# Mutating a minibinder against the heme-degrading monooxygenase HmoA

Target, HmoA from Bosea sp. OK403: MIVTVLRSRLKPGVQDEYGPAAQRMSERARTMPGYVSHKGFVADDGERVTIVEFETEEALNQWRVDIEHREAKKRGFENFYSEFKYQICSVIRARAWLAKAPPGKAG

Starting binder: MSREEELRRQLRREAREAMRFLRRMIRVAEEGGNEAKKKYLKDALKEVESIYSRATREDVKFDEEELQKGLRIVNYFMH

In silico complex, binder last:
Amino acid sequence: MIVTVLRSRLKPGVQDEYGPAAQRMSERARTMPGYVSHKGFVADDGERVTIVEFETEEALNQWRVDIEHREAKKRGFENFYSEFKYQICSVIRARAWLAKAPPGKAG
Amino acid sequence: MSREEELRRQLRREAREAMRFLRRMIRVAEEGGNEAKKKYLKDALKEVESIYSRATREDVKFDEEELQKGLRIVNYFMH
């Protein structure tokens, strides 16, 4: 499992344009072999984090060189980002847990 | 060291890393028989090699704007 962490800030005035562009890349990533997940977060101070997961480094590398993704990255660096930091991480250990849903009525 | 010198060192380092990555992905495309992907990766490699060559020449001056542009182009392959 490979996890990428993109930390970024946007230029002023581009949020309405950025949202749809980010959604399009989330949809494209879902079509890639070895895709696991793609999710974005916004912190209270405006910093954005996008976490993308792929089964293997080879699968991630195909995403990194994907033509549509490359064009979106070019648009991002030219038009959207004022800051950018990117990390590619291997997963040493993982566990998932879901809380049991409460009964179907409040109370 | 000036900010321009720091950015220039960063650009040289990151362009070299990007060239290594692109060469690897070109080999993968060759082994997979994907000629269209091979061609666009080779074009990308030429662009990064041009940036690297200019960043390594001592007789070429870069202002910060040119260095930032080079770093953006190299970063097309970082994520």
């Amino acid at each position: 499992m490979i996890v990428t962490v993109l930390r970024s800030r946007l230029k002023p005035g581009v949020q309405d344009e950025y949202g749809p562009a980010a959604q399009r890349m989330s949809e494209r990533a879902r079509t890639m072999p070895g895709y696991v997940s793609h999710k974005g977060f916004v912190a209270d101070d405006g910093e954005r984090v996008t976490i993308v997961e792929f089964e293997t480094e080879e699968a991630l590398n195909q995403w990194r060189v994907d033509i549509e993704h490359r064009e979106a990255k070019k648009r991002g660096f030219e038009n959207f980002y004022s800051e950018f930091k990117y990390q590619i991480c291997s997963v040493i250990r993982a566990r998932a847990w879901l809380a049991k849903a409460p009964p179907g009525k409040a109370g | 060291m000036s900010r321009e010198e720091e950015l220039r060192r960063q650009l040289r380092r990151e362009a070299r890393e990007a060239m290594r990555f692109l060469r690897r992905m070109i080999r993968v495309a060759e082994e997979g028989g994907n000629e269209a992907k091979k061609k666009y990766l080779k074009d990308a490699l030429k662009e990064v090699e041009s940036i690297y060559s200019r960043a390594t020449r001592e007789d070429v001056k870069f202002d910060e704007e040119e260095l930032q542009k080079g770093l953006r182009i190299v970063n097309y392959f970082m994520h």

The target site combines a helical surface, from Asn61 to Glu78, with strand residues Leu6, Phe84 and Tyr86 and loop residue Lys11. All structures and outcomes here are computed predictions, not measurements.

Each mutant is compared with the baseline, the best design so far. Mutated residues belong to the binder and their contact partners to the target; both chains have a Phe77.

## Ala44Ser + His79Val

Ala44 in helix 2 grazes Arg70; terminal His79 touches Lys73, Phe77, Phe84 and Tyr86. How should this pair affect binding?

Result: Positively, most likely; this becomes the baseline. Ser44 makes no lasting contact, while Val79 keeps most of the packing and adds a backbone hydrogen bond to Lys73, possibly securing the tail.

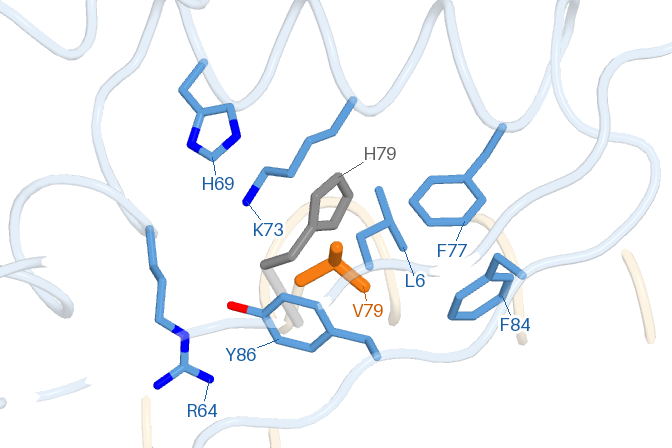
His79Val near target Lys73, Phe77 and Tyr86, with the old side chain gray, the new orange and target residues blue. Each close-up shows one of several predicted models, with close polar atoms joined by dashes; the text counts only contacts that most of the models share.

## Phe21Tyr + Tyr76Pro + Val79Leu

Phe21 in helix 1 covers Asn61, Arg64 and Val65; Tyr76 in helix 3 and Val79 both bond to Lys73. Does affinity improve?

Result: No, predicted affinity drops sharply. No reliable pose emerges; proline may disrupt helix 3.

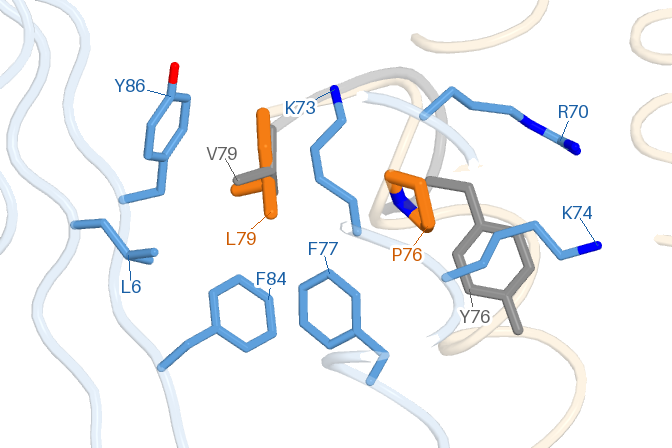
Val79Leu and Tyr76Pro near target Lys73 and Phe77.

## Met25Ala + Phe77Tyr

Met25 in helix 1 contacts Asn61 and Val65; binder Phe77 rests against Arg70. Should we expect improvement?

Result: No, expect a large decline. Ala25 only brushes Val65, while Tyr77 still meets Arg70. Lost packing or the added hydroxyl could be responsible.

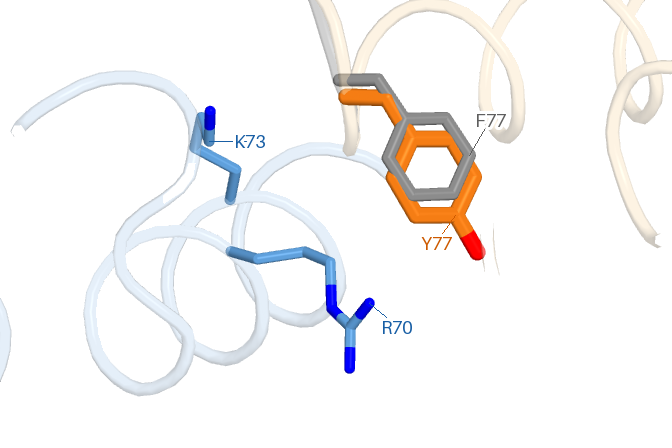
Phe77Tyr beside target Arg70 and Lys73.

## Met25Gln + Tyr76Ser

Met25 touches Asn61 and Val65; Tyr76 lies against Arg70, Lys74 and Phe77 and bonds to Lys73 and Glu78. Should this mutant bind worse?

Result: No, it is predicted to bind better and becomes the baseline. Gln25 hydrogen-bonds to Gln62 and Ser76 to Arg70, perhaps outweighing the lost aromatic packing.

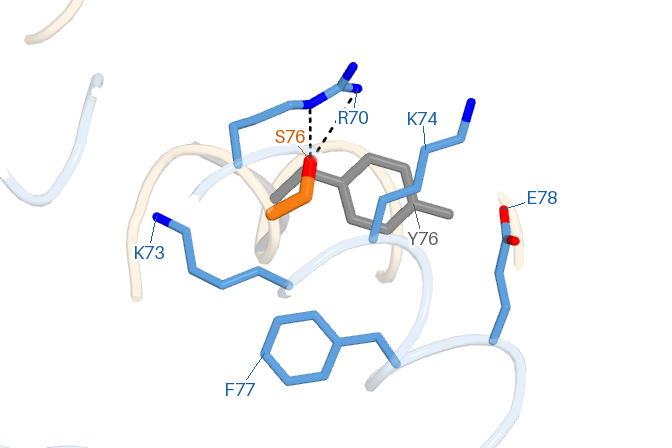
Tyr76Ser among target Arg70, Lys73 and Lys74.

## Arg72Lys + Asn75Phe + Met78Leu

In helix 3, Arg72 touches Phe77 and Glu78, Asn75 touches Phe77 and Phe84, and Met78 makes a backbone bond to Arg64. Does binding weaken or strengthen?

Result: Predicted binding strengthens, and all three carry forward. Contacts change little, though Lys72 leaves Glu78 and nears the like-charged Lys11. Phe75 plausibly suits its aromatic partners better than asparagine does.

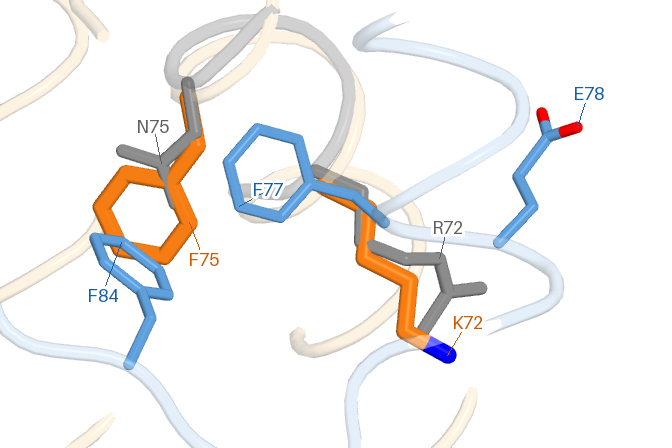
Asn75Phe and Arg72Lys near target Phe77, Glu78 and Phe84.

## Lys37Tyr + Ser76Asn

Lys37 in helix 2 skims Gln62, Val65 and Ile67; Ser76 bonds to Arg70 and Lys73. What is the likely impact?

Result: Strongly negative, by prediction. Tyr37 bonds to Gln62, and Asn76 to Lys73 and the Arg70 backbone. Binder Gln25 and Val79 lose some packing, perhaps displaced by the added bulk.

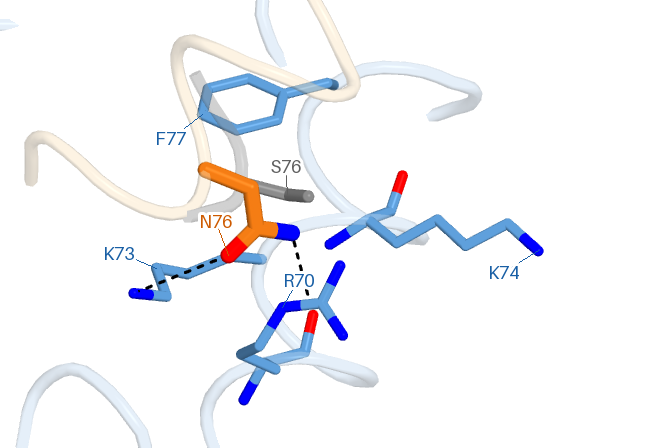
Ser76Asn beside target Arg70 and Lys73.

## Lys72Ile + Phe75Leu + Ser76Asp

Lys72 and Phe75 lean on target Phe77; Ser76 bonds to Arg70. Does affinity improve?

Result: No, computed affinity falls steeply. Asp76 forms a salt bridge with Arg70, but Leu75 loses target Phe77, suggesting that charge pairing cannot offset the other changes.

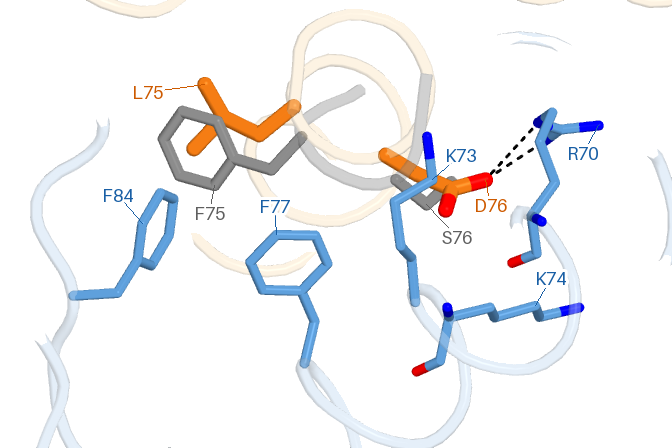
Ser76Asp and Phe75Leu near target Arg70, Phe77 and Phe84.

## Phe21Gln + Lys37Ile + Phe75Met

Phe21 covers Val65, Lys37 grazes it, and Phe75 spans target Phe77 and Phe84. Should the binder improve?

Result: No, expect a decline. Ile37 gains packing, but Gln21 trades its packing for a bond to Arg64, and Met75 misses Phe84. Losing the rings probably matters.

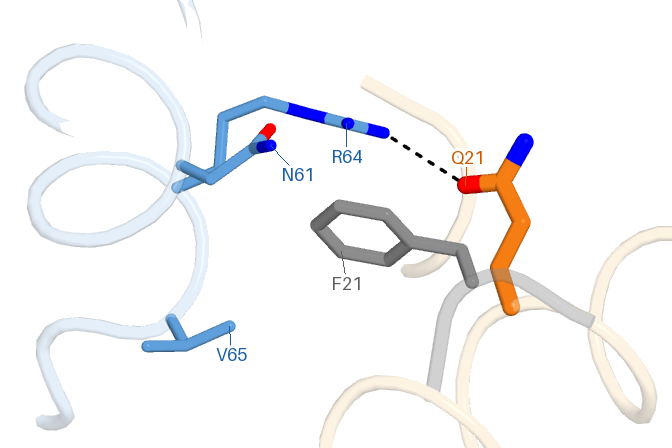
Phe21Gln beside target Asn61, Arg64 and Val65.

## Phe21Met + Tyr40Ile + Val79Leu

Phe21 covers Asn61, Arg64 and Val65; Tyr40 in helix 2 meets Ile67; Val79 touches the target's aromatic cluster. Should binding worsen?

Result: Yes, it is predicted to be far worse. Met21 retains only Val65, and Leu79 reaches Leu6 but loses Phe84 and the Lys73 bond. Either could contribute.

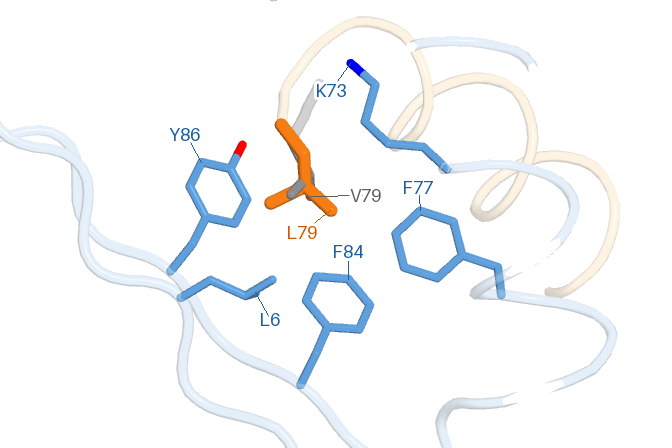
Val79Leu near target Leu6, Lys73 and Phe84.

## Phe21Tyr + Lys37Met + Leu78Glu

Phe21 rests on Val65, Lys37 skims it, and Leu78 makes a backbone bond to Arg64. Does binding weaken or strengthen?

Result: Modelled binding weakens greatly. The contacts persist and Met37 settles against Val65, so they do not explain the drop.

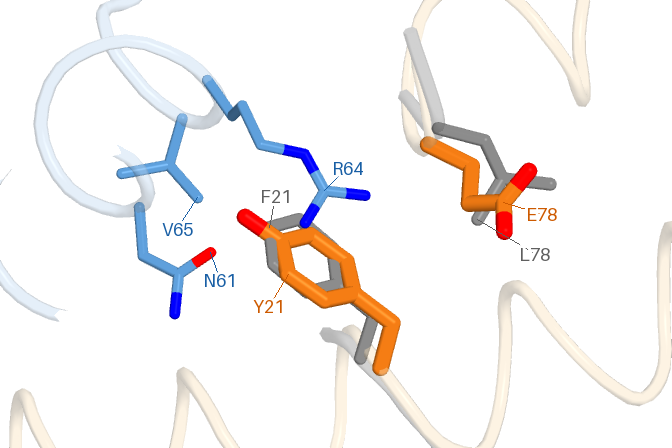
Phe21Tyr and Leu78Glu near target Asn61, Arg64 and Val65.

## Lys72Ile + Ser76Tyr

Lys72 touches target Phe77 near Lys11; Ser76 bonds to Arg70. How should binding respond?

Result: Very negatively, most likely. Ile72 keeps its packing, and Tyr76 reaches Glu78 but gives up the Arg70 bond, consistent with serine fitting better here.

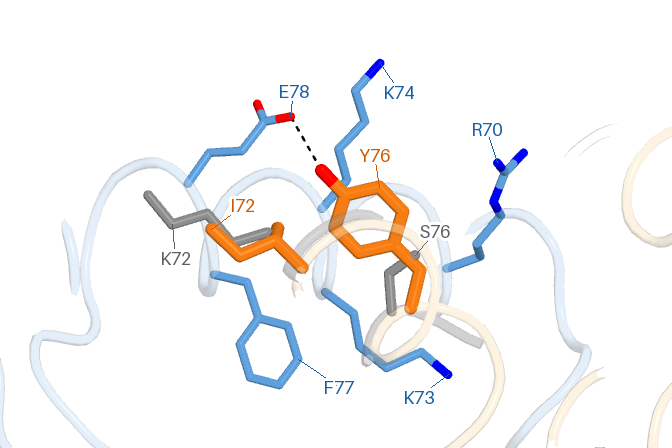
Ser76Tyr and Lys72Ile near target Arg70, Phe77 and Glu78.

## Phe75His + Ser76Tyr + Phe77Gln

Phe75 spans target Phe77 and Phe84; binder Ser76 and Phe77 contact Arg70. Does affinity improve?

Result: No, predicted affinity drops. His75 keeps both partners and Gln77 bonds to Arg70, which Tyr76 releases. Polar replacements for the phenylalanines may pack less favorably.

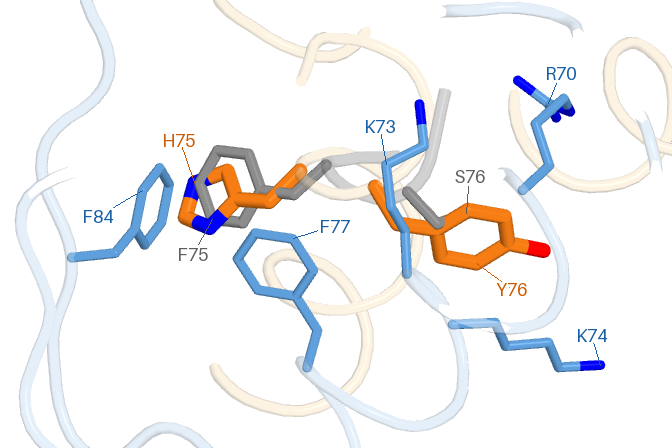
Ser76Tyr and Phe75His near target Lys73, Phe77 and Phe84.

## Lys37Ile + Leu78Glu

Lys37 brushes Ile67; Leu78 bonds to Arg64. Should we expect improvement?

Result: No, expect a decline. Ile37 rests on Ile67, and Glu78 keeps the backbone bond without forming a salt bridge, perhaps leaving its charge uncompensated.

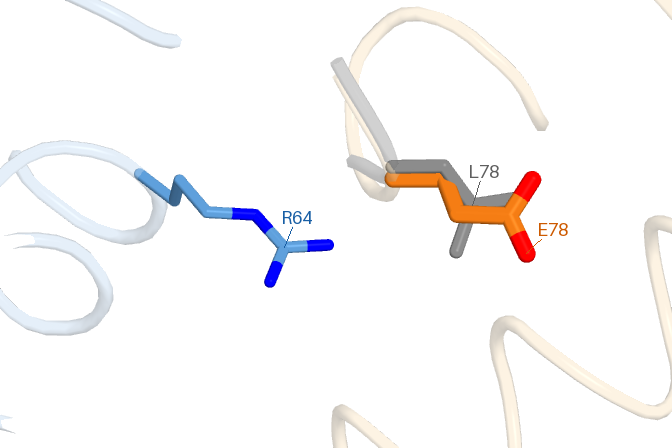
Leu78Glu beside target Arg64.

## Gln25Ile + Phe75Leu

Gln25 bonds to Gln62; Phe75 touches target Phe77 and Phe84. Should this mutant bind worse?

Result: Yes, weaker binding is expected. Ile25 lies against Asn61 and Val65 without the hydrogen bond, and Leu75 loses Phe84. Both losses may count.

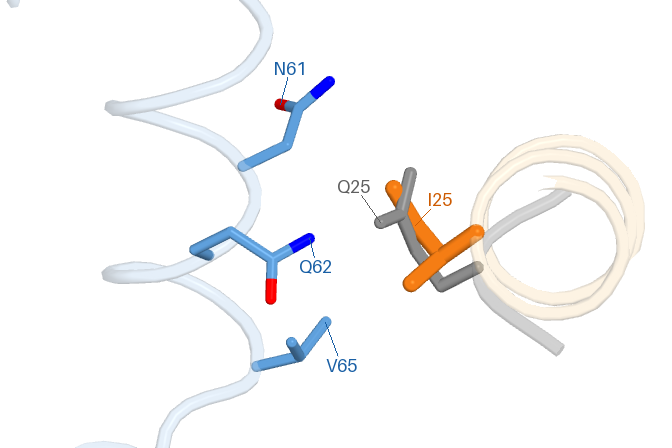
Gln25Ile beside target Asn61, Gln62 and Val65.

## Phe21Tyr + Phe77Tyr

Phe21 covers Asn61, Arg64 and Val65; binder Phe77 meets Arg70. Do two added hydroxyls weaken or strengthen binding?

Result: They greatly weaken predicted binding. The tyrosines bond to Asn61 and Arg70, but binder Gln25 and Ser76 lose their bonds to Gln62 and Lys73, suggesting a disturbed fit.

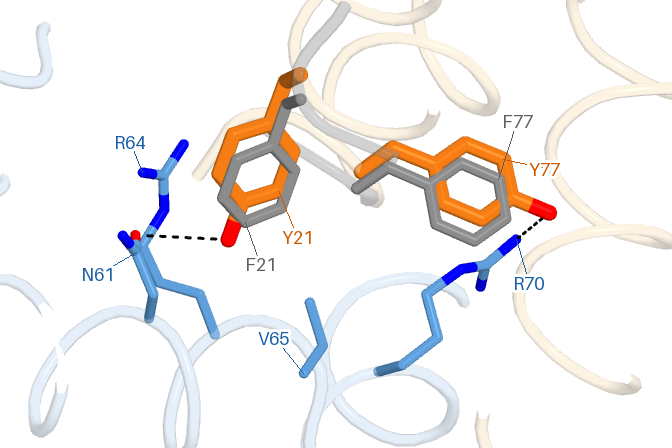
Phe21Tyr and Phe77Tyr near target Asn61 and Arg70.

## Val28Thr + Phe77Leu

Val28 in helix 1 grazes Gln62; binder Phe77 rests against Arg70. What is the expected impact?

Result: Negligible, most likely, so the baseline stays. Both contacts persist, suggesting that leucine can stand in for this ring.

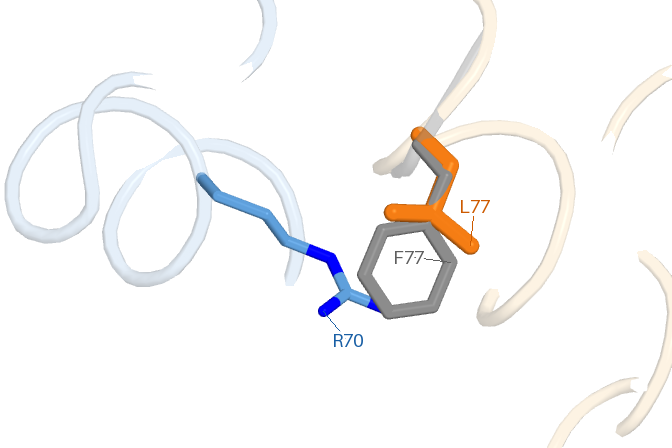
Phe77Leu beside target Arg70.

## Gln25Ala + Lys37Ile + Leu78Trp

Gln25 bonds to Gln62, Lys37 skims it, and Leu78 bonds to Arg64. Does affinity improve?

Result: No, computed affinity drops sharply. Both bonds vanish, the binder shifts, and its Phe21 leaves Asn61 and Val65. Shrinking one side chain while enlarging another may unseat it.

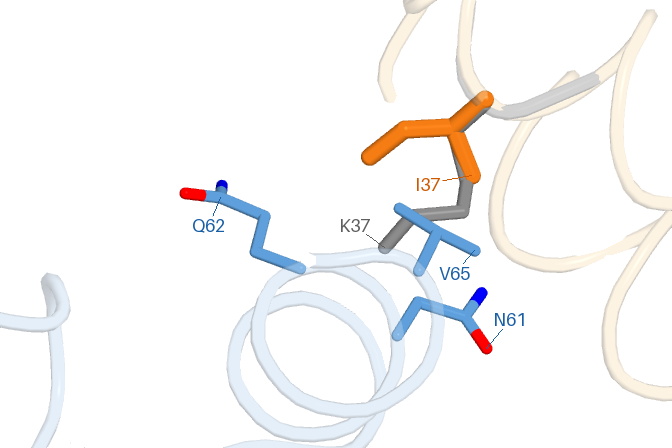
Lys37Ile near target Asn61, Gln62 and Val65, with the old binder overlaid on the new pose.

## Phe21Gln + Glu47Trp + Phe75Val

Phe21 covers Val65, Glu47 in helix 2 brushes Arg70, and Phe75 meets target Phe77 and Phe84. Should the binder improve?

Result: No, expect a large decline. The binder cannot be placed reliably, possibly because two aromatic anchors disappear together.

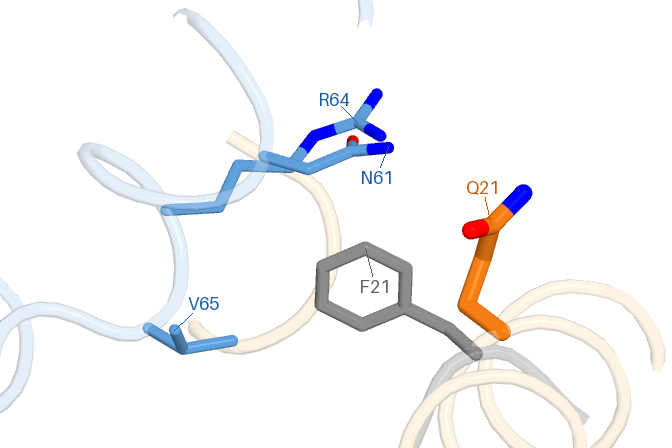
Phe21Gln with target Asn61, Arg64 and Val65.

## Lys37Val + Leu78Lys

Lys37 skims Gln62, Val65 and Ile67; Leu78 bonds to Arg64. Should binding worsen?

Result: Yes, it is predicted to be worse. Val37 has no stable partner, and binder Phe75 loses Phe84. Lys78 keeps the backbone bond, but its charge may sit poorly near Arg64.

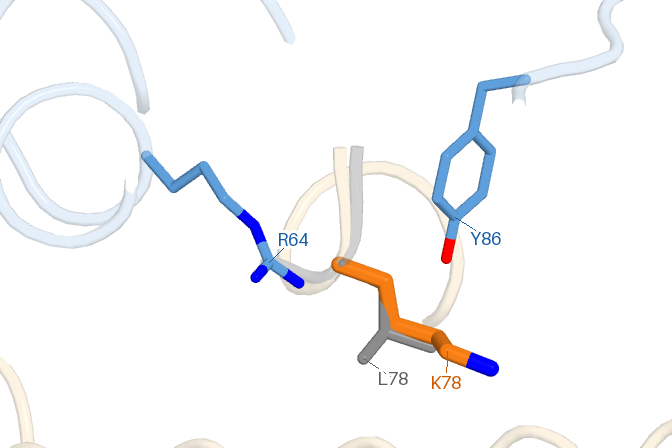
Leu78Lys near target Arg64 and Tyr86.

## The final design

The best design carries Met25Gln + Ala44Ser + Arg72Lys + Asn75Phe + Tyr76Ser + Met78Leu + His79Val. It is predicted to bind far better than the start, with a confidently modelled interface.

Final sequence: MSREEELRRQLRREAREAMRFLRRQIRVAEEGGNEAKKKYLKDSLKEVESIYSRATREDVKFDEEELQKGLKIVFSFLV

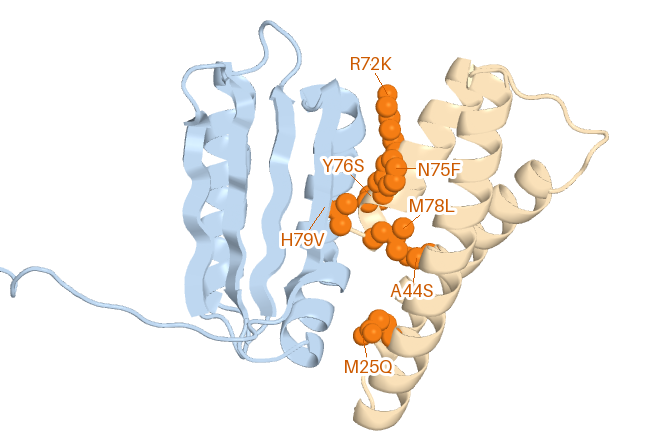
The final complex, with the target pale blue, the binder pale orange and mutated side chains as orange spheres.

## What this target wants

Because mutations come in groups, individual preferences are inferences. The predictions favor two hydrophobic anchors: binder Phe21 against target Asn61, Arg64 and Val65, and binder Phe75 and Val79 against the cluster of target Phe77, Phe84 and Tyr86. Binder Tyr40 and Leu41 add packing on Ile67 and Val65.

They also favor Gln25 bonding to target Gln62, a small Ser76 bonding to target Arg70 and Lys73, phenylalanine or leucine at binder position 77, and leucine at 78.

They argue against tyrosine at binder positions 21 or 77, charge or tryptophan at 78, and replacing Phe21, Phe75 or Ser76. Every mutant replacing binder Lys37 or Lys72 also fares worse, although contacts do not show why. An extra hydrogen bond or salt bridge is no guarantee of better predicted binding.